The binder covers a patch on a bacterial UPF0033 domain-containing protein made of a short strand, the loop that follows it and one face of a helix. This surface offers exposed backbone, acidic side chains and several nonpolar spots. The binder is a nanobody, with recognition loops called CDR1, CDR2 and CDR3. All structures and binding outcomes here are computed predictions, not experimental measurements.

Target sequence: MSQTDKPTLSLDLRGEHCPYNAIATLETLATMQPGERLEVVTDCSQSVHGIPEDTQRQGYKCLAVEQHGALFRFLIEVPLES

Starting nanobody: QVQLQESGGGLVQPGGSLRLSCAASGFTSVLFSLSWVRQAPGEGREWVSGIRWRNGRTDYADSVKGRFTIARDNVKNTLYLLMDSLKSDDTAVYYCAKTRAGLDMRNLSYIDSWGQGTQVTVSS

Backbone model:
């Protein structure tokens, strides 16, 4: 599957800063089903490391980390059953 | 358990004003949005206005811009809708509704908690 595949949910966290970006991301992922994908958009540069680290620590797959000017986009997948 | 309780509805003449309140409780964090959603008799539900609770960013439906003002009181955990220049087609039950932070608050399918509603009637 390509990195541009449609996400199941999109989370717009522009105007939020750490740690709230990561908290909202993890809370949303916890409501999602295996195989579903969450798109996250932030404008806080600290999120480029924090979101992948925090989500991977909880067992989620970070499929993409993109920068578009001042915006950062993440694509995160809830893993299928292990 | 999240609880949302609306009040302040009533009967008002066209051109009049009204303030709705929504007392909010049971949140485990400040990471949510609250919205006002209305339903006129025989109609579907229409998103009216919303606020991101932590940072205070607001948004309005085009039909109410310039007439309605959404506001919050972080101390009382209360959401307000100040409605000015009321018209007959503003007549509806007004609901307070919660969306998880970051999800599109205009999308009613993302609402995970609803209040009971308060009736606003604008009659000539």
């Amino acid at each position: 599957m390509s990195q541009t595949d449609k996400p199941t949910l999109s989370l717009d966290l522009r105007g939020e800063h750490c740690p709230y970006n990561a908290i909202a991301t993890l809370e949303t992922l916890a409501t999602m089903q295996p195989g579903e994908r969450l798109e996250v958009v932030t404008d806080c540069s600290q999120s480029v490391h924090g979101i992948p680290e925090d989500t991977q620590r909880q067992g989620y797959k970070c499929l993409a980390v993109e920068q578009h000017g001042a915006l950062f986009r993440f694509l995160i997948e809830v893993p299928l059953e292990s | 358990q999240v609880q949302l309780q609306e009040s302040g509805g009533g009967l008002v003449q066209p051109g009049g004003s009204l303030r709705l309140s929504c007392a909010a409780s049971g949140f485990t964090s400040v990471l949510f949005s609250l919205s006002w959603v209305r339903q006129a008799p025989g109609e579907g539900r229409e998103w009216v206005s919303g606020i991101r609770w932590r940072n205070g960013r607001t948004d309005y439906a085009d039909s109410v811009k310039g007439r309605f003002t959404i506001a919050r009181d972080n101390v009382k955990n209360t959401l307000y809708l100040l409605m000015d220049s009321l018209k007959s087609d503003d007549t509806a039950v007004y609901y307070c509704a919660k969306t998880r932070a970051g999800l599109d608050m205009r999308n009613l399918s993302y609402i995970d908690s609803w209040g009971q509603g308060t009736q606003v009637t604008v009659s000539s």

At the start, binder R52, G102, L103 and Y110 line the target's strand, R54 and N55 meet its loop, and L31 rests on its helix. All mutations are in the binder. Each design is built from the best so far, the working design, and replaces it only if predicted to bind better.

What does R54->Q/L103->T do, given that R54 in CDR2 forms a salt bridge with target E16 and leans on Y20, while L103 in CDR3 lies against target L11? The pair is predicted to impair binding, and no reliable pose emerges. Losing a charge pair or a nonpolar contact could each be responsible.

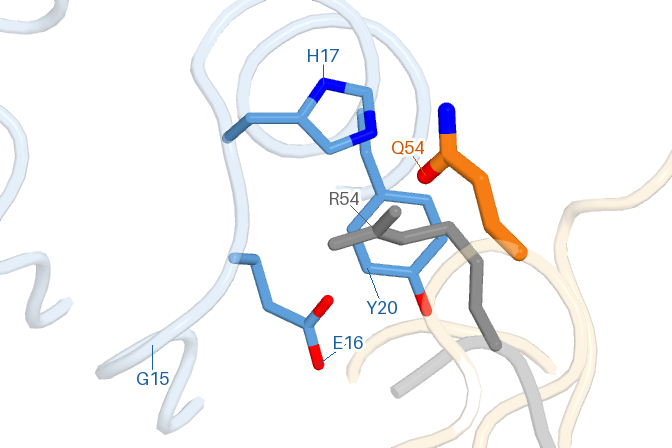
R54->Q beside target G15, E16, H17 and Y20, with the old side chain in gray, the new one in orange and target residues in blue. These views use one predicted model apiece and draw its polar contacts as dashes; the description keeps to bonds found in a majority of the models.

S29 in CDR1 grazes target E27, and G102 in CDR3 makes a backbone hydrogen bond with target D12. How does S29->M/G102->P fare? It is predicted to impair binding, leaving the nanobody's placement uncertain. Proline restricts the backbone and lacks an amide hydrogen, which makes it a suspect, although the methionine may contribute.

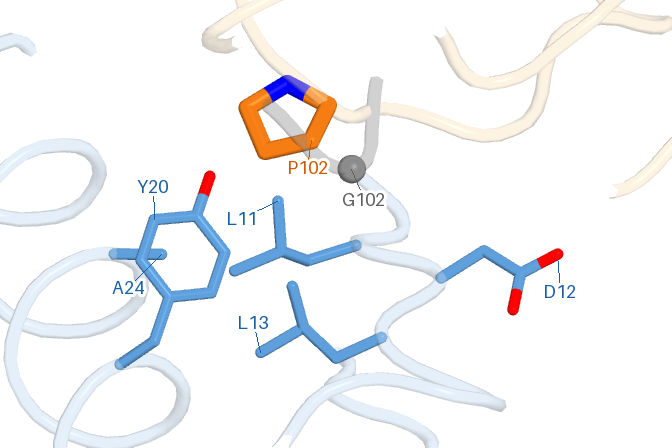
G102->P with target L11, D12, L13, Y20 and A24.

What about L31->F/G102->L, which changes the same glycine along with the CDR1 leucine lying on target Y20 and I23? Predicted binding stays about the same, so neither mutation is kept. F31 extends its contacts to target A24 and E27, while L102 retains the backbone bond and meets target L13, E16 and A24. Binder D104 and Y110 also gain hydrogen bonds to the backbone of target S10. More contacts evidently need not make a better design.

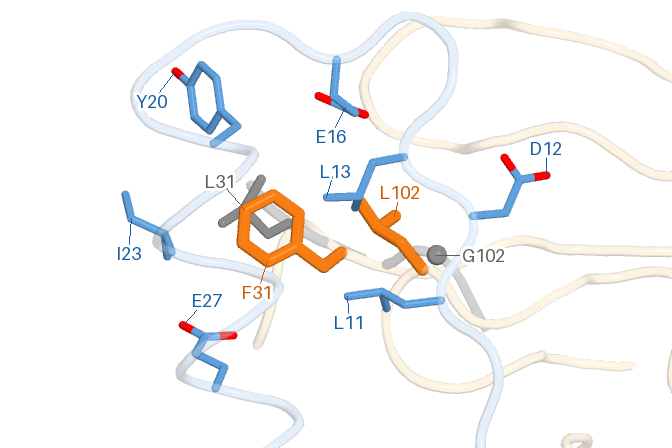
L31->F/G102->L among target L11, D12, L13, E16, Y20, I23 and E27.

R100 in CDR3 only brushes T28 and T31 on the target helix. What follows from R100->L? The mutation is predicted to impair binding, and the complex has no dependable pose. The arginine's faint contacts do not explain this.

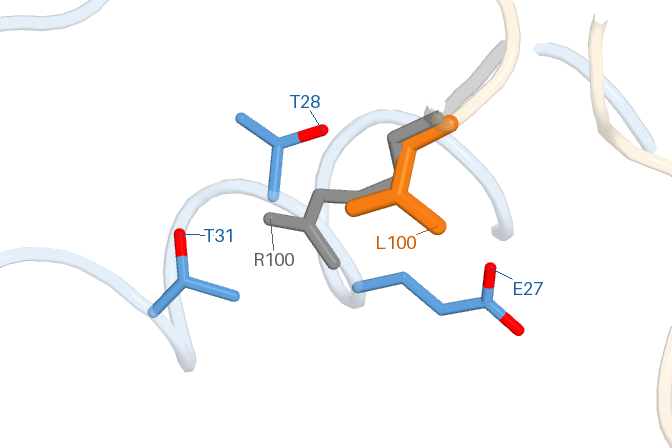
R100->L near target E27, T28 and T31.

And T58->A/R100->L, which adds a change at a CDR2 residue with no lasting target contact? This too is predicted to impair binding, again without a trustworthy pose. The alanine does not rescue the leucine, and the starting sequence remains the working design.

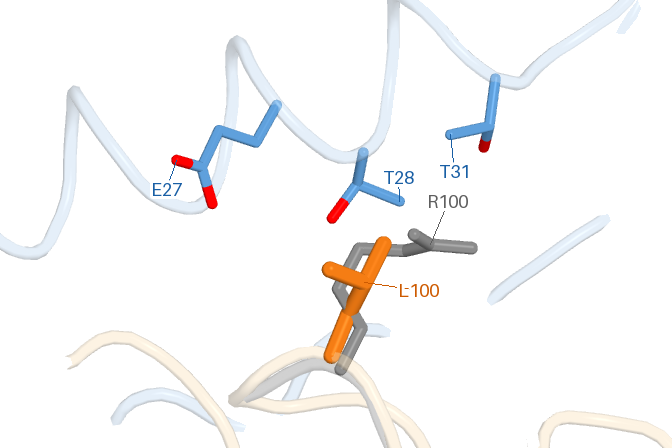
The R100->L part of the pair, with target E27, T28 and T31.

I111 in CDR3 has no stable contact with the target. Does I111->F matter? It is predicted to improve binding and enters the working design. F111 makes no stable contact either, so the interface gives no direct explanation. The ring may help support CDR3 from within the nanobody.

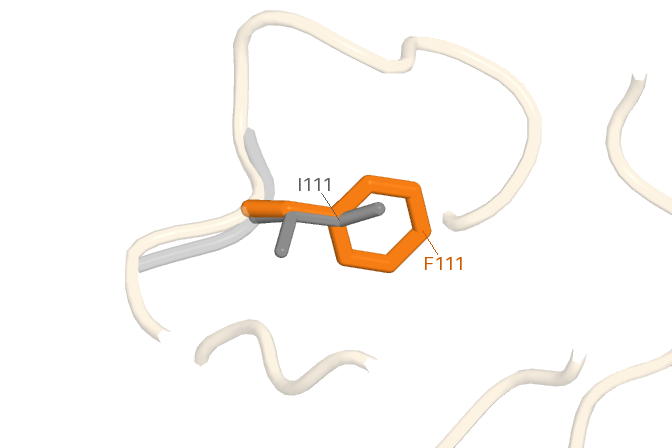
I111->F, with no target residue near enough to be drawn.

N55 now lightly touches target R14, G15 and E16, while Y110 in CDR3 rests on target L9. What comes of N55->Y/Y110->F? The pair is predicted to impair binding severely, and no convincing pose is found. Tyrosine may be too bulky beside the target loop, or the hydroxyl of Y110 may matter; this design cannot separate the two.

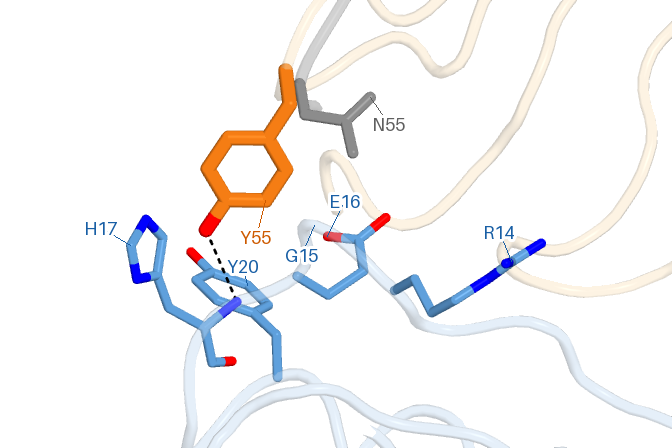
N55->Y beside target R14, G15, E16, H17 and Y20.

With R100 now lying against target T28, how does R100->S compare? Serine is predicted to impair binding. It holds no regular contact with the target, perhaps because it is too short to reach the helix in this design.

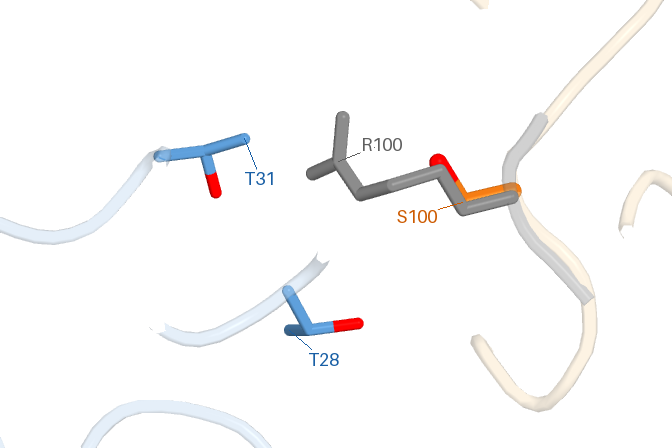
R100->S with target T28 and T31.

What does M105->W do at a CDR3 position that makes no consistent target contact? It leaves predicted binding essentially unchanged and is not carried forward. The tryptophan also stays clear of the target, and a new salt bridge between binder R100 and target E27 brings no evident benefit.

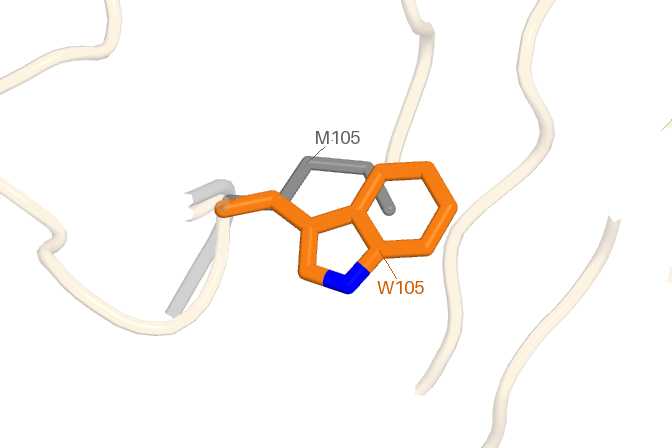
M105->W, with no target residue within drawing range.

Y110 sits against target L9. How does the larger ring of Y110->W fare? It is predicted to impair binding. Tryptophan still touches L9, so the contacts alone do not account for the loss. Its shape may suit this end of the strand less well.

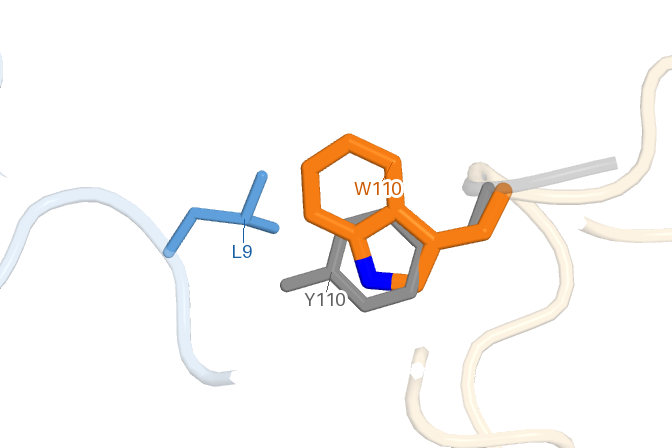
Y110->W next to target L9.

V30 in CDR1 has no persistent contact, and N55 skims target R14, G15 and E16. What is the effect of V30->N/N55->I? Together they are predicted to improve binding, and both join F111 in the working design. N30 remains off the target, I55 settles against target G15, and binder R52 gains a salt bridge to target E16. Glycine leaves backbone exposed that a compact nonpolar side chain could cover, but neither mutation can be credited alone.

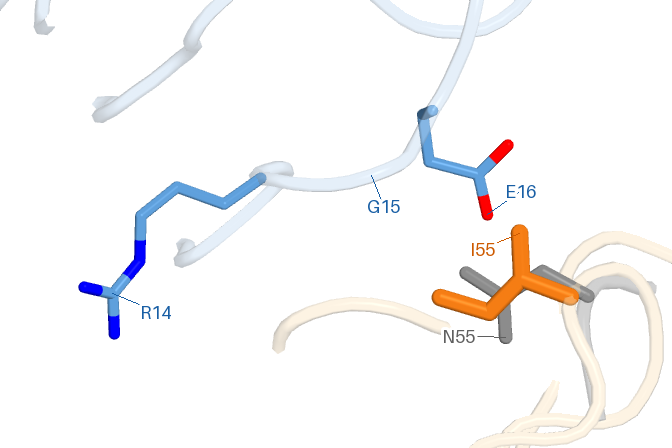
N55->I beside target R14, G15 and E16.

In this working design, R100 leans on target E27. What happens with R100->A? Binding is predicted to hold about level, and arginine stays. Alanine has no sustained target contact, which suggests that the arginine adds little at this stage.

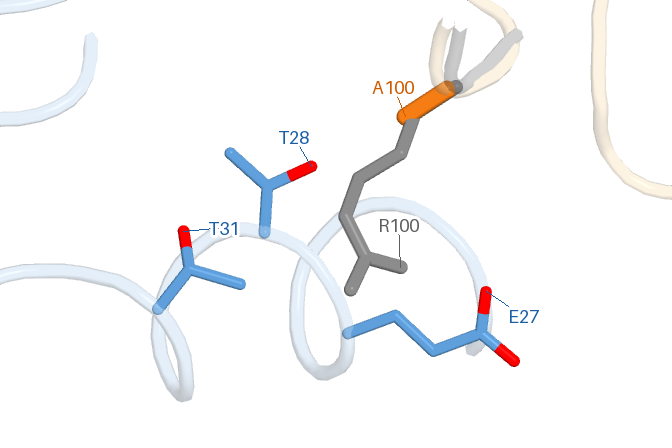
R100->A near target E27, T28 and T31.

What if R100->N puts a short amide in place of that arginine beside target E27? Again the prediction shows no real change in binding, and the mutation is set aside. N100 just reaches target E27, T28 and T31, probably too lightly to matter.

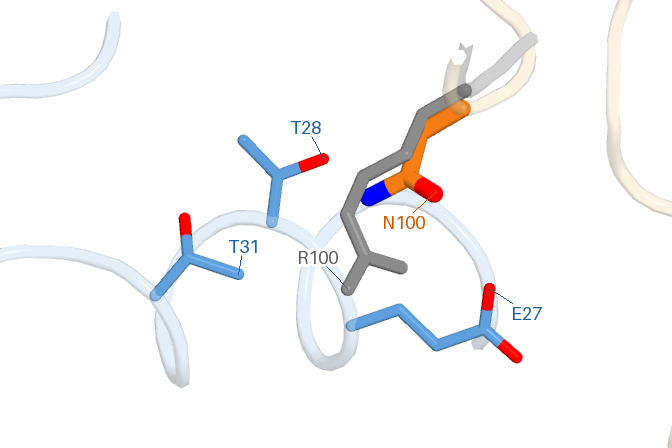
R100->N near target E27, T28 and T31.

G102 still pairs with the backbone of target D12. How does G102->V turn out? Valine is predicted to impair binding greatly, and the nanobody cannot be placed with confidence. Size alone is an unlikely cause, since leucine is tolerated here in an earlier design alongside F31. Valine branches right next to the backbone and may crowd the close approach to the strand.

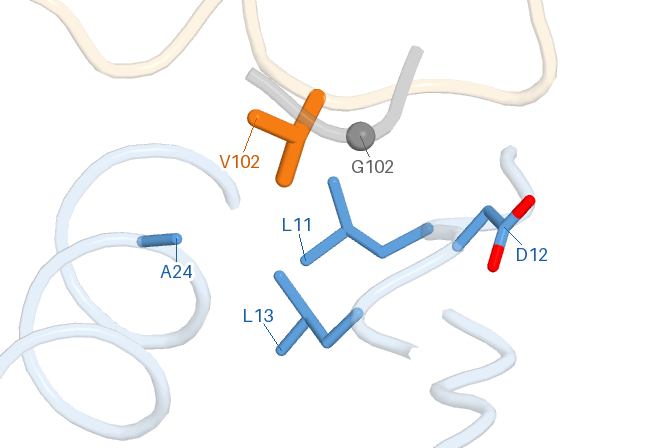
G102->V with target L11, D12, L13 and A24.

T99 in CDR3 makes no regular contact with the target. What does T99->P bring? It is predicted to impair binding sharply. Proline stays off the target too, but the interface shifts: binder R52 and G102 lose their hydrogen bonds to the backbone of target D12. Instead, binder D104 pairs with the backbone of target S10, and binder A101 and L103 meet target T28. Proline probably reshapes CDR3, and the new contacts do not appear to compensate.

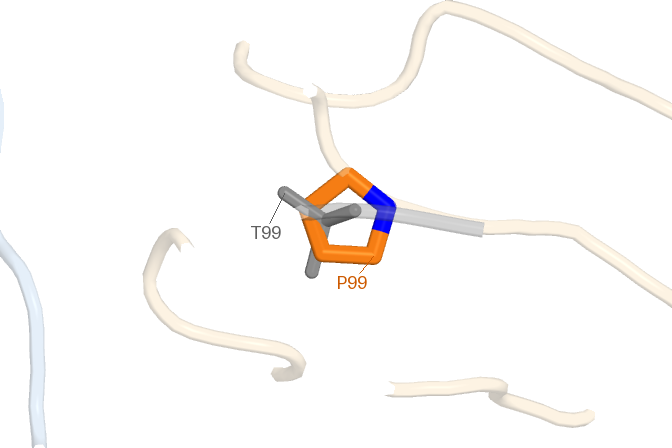
T99->P, with the earlier binder overlaid on the variant's pose and no target residue close enough to draw.

R52 bonds to the backbone of target D12, R54 lies on target Y20, and both form salt bridges with target E16. What does R52->E/R54->N do? The change is predicted to impair binding heavily, with no reliable pose. A likely reason is that it removes both positive partners of E16 and brings a negative charge to an acidic surface.

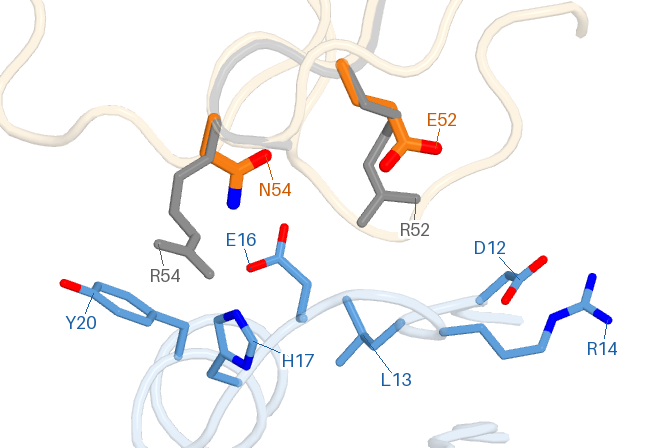
R52->E/R54->N overlaid on the earlier design's pose, with target D12, L13, R14, E16, H17 and Y20.

How about R54->E/Y110->N, replacing the arginine at target E16 and Y20 and the ring on target L9? This is also predicted to impair binding by a wide margin, and the pose is uncertain. Repulsion from E16 and loss of cover over L9 are both plausible causes.

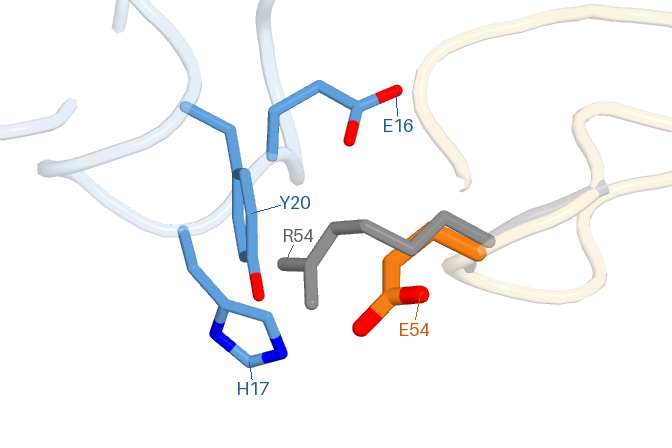
R54->E beside target E16, H17 and Y20.

What does R100->L do in the current working design, where the arginine rests on target E27? Here it is predicted to improve binding, and it is kept. L100 lies against target T28, whose methyl group may offer a nonpolar partner. The same mutation is predicted to impair binding in the starting sequence, so its value seems to depend on one or more of N30, I55 and F111.

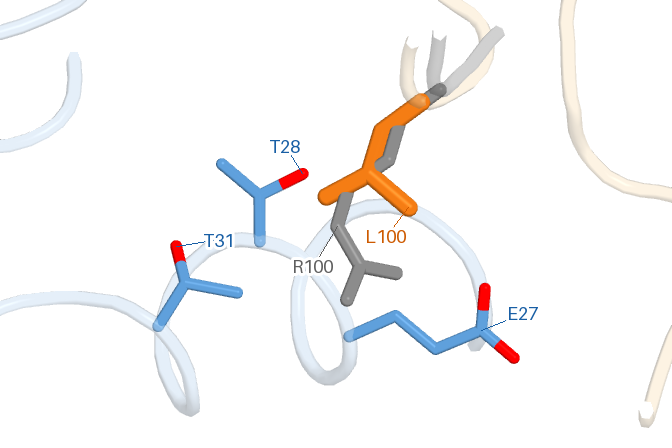
R100->L with target E27, T28 and T31.

The best design overall carries V30->N/N55->I/R100->L/I111->F. It is predicted to bind far better than the start, with a confidently modelled interface.

Final sequence: QVQLQESGGGLVQPGGSLRLSCAASGFTSNLFSLSWVRQAPGEGREWVSGIRWRIGRTDYADSVKGRFTIARDNVKNTLYLLMDSLKSDDTAVYYCAKTLAGLDMRNLSYFDSWGQGTQVTVSS

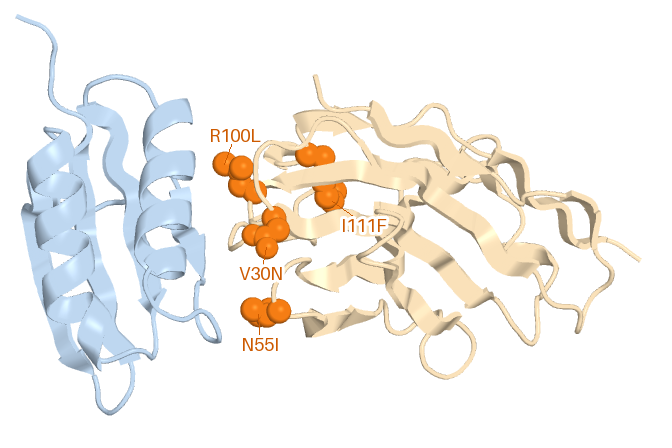
The whole final complex, with the target in pale blue, the binder in pale orange and side chains that differ from the start as orange spheres.

For this target, the predictions favor a binder that hydrogen-bonds to the backbone of target D12 through R52 and G102, and meets target E16 with the positive charges of R52 and R54. Around that core they favor nonpolar contacts: L31 on target Y20, I23 and A24, L103 on target L11, and tyrosine rather than tryptophan at 110 on target L9. I55 against target G15, introduced together with N30, is favored as well, as is F111 outside the contact surface. With those in place, leucine at 100 suits target T28.

The predictions argue against proline at binder position 99 and valine at 102. On the evidence of paired mutations only, they also discourage proline at 102, acidic or neutral replacements for the arginines at 52 and 54, tyrosine at 55, and small polar residues at 103 and 110. Extra contacts alone do not ensure better predicted binding, and a mutation rejected in one design can be worth revisiting after other positions change.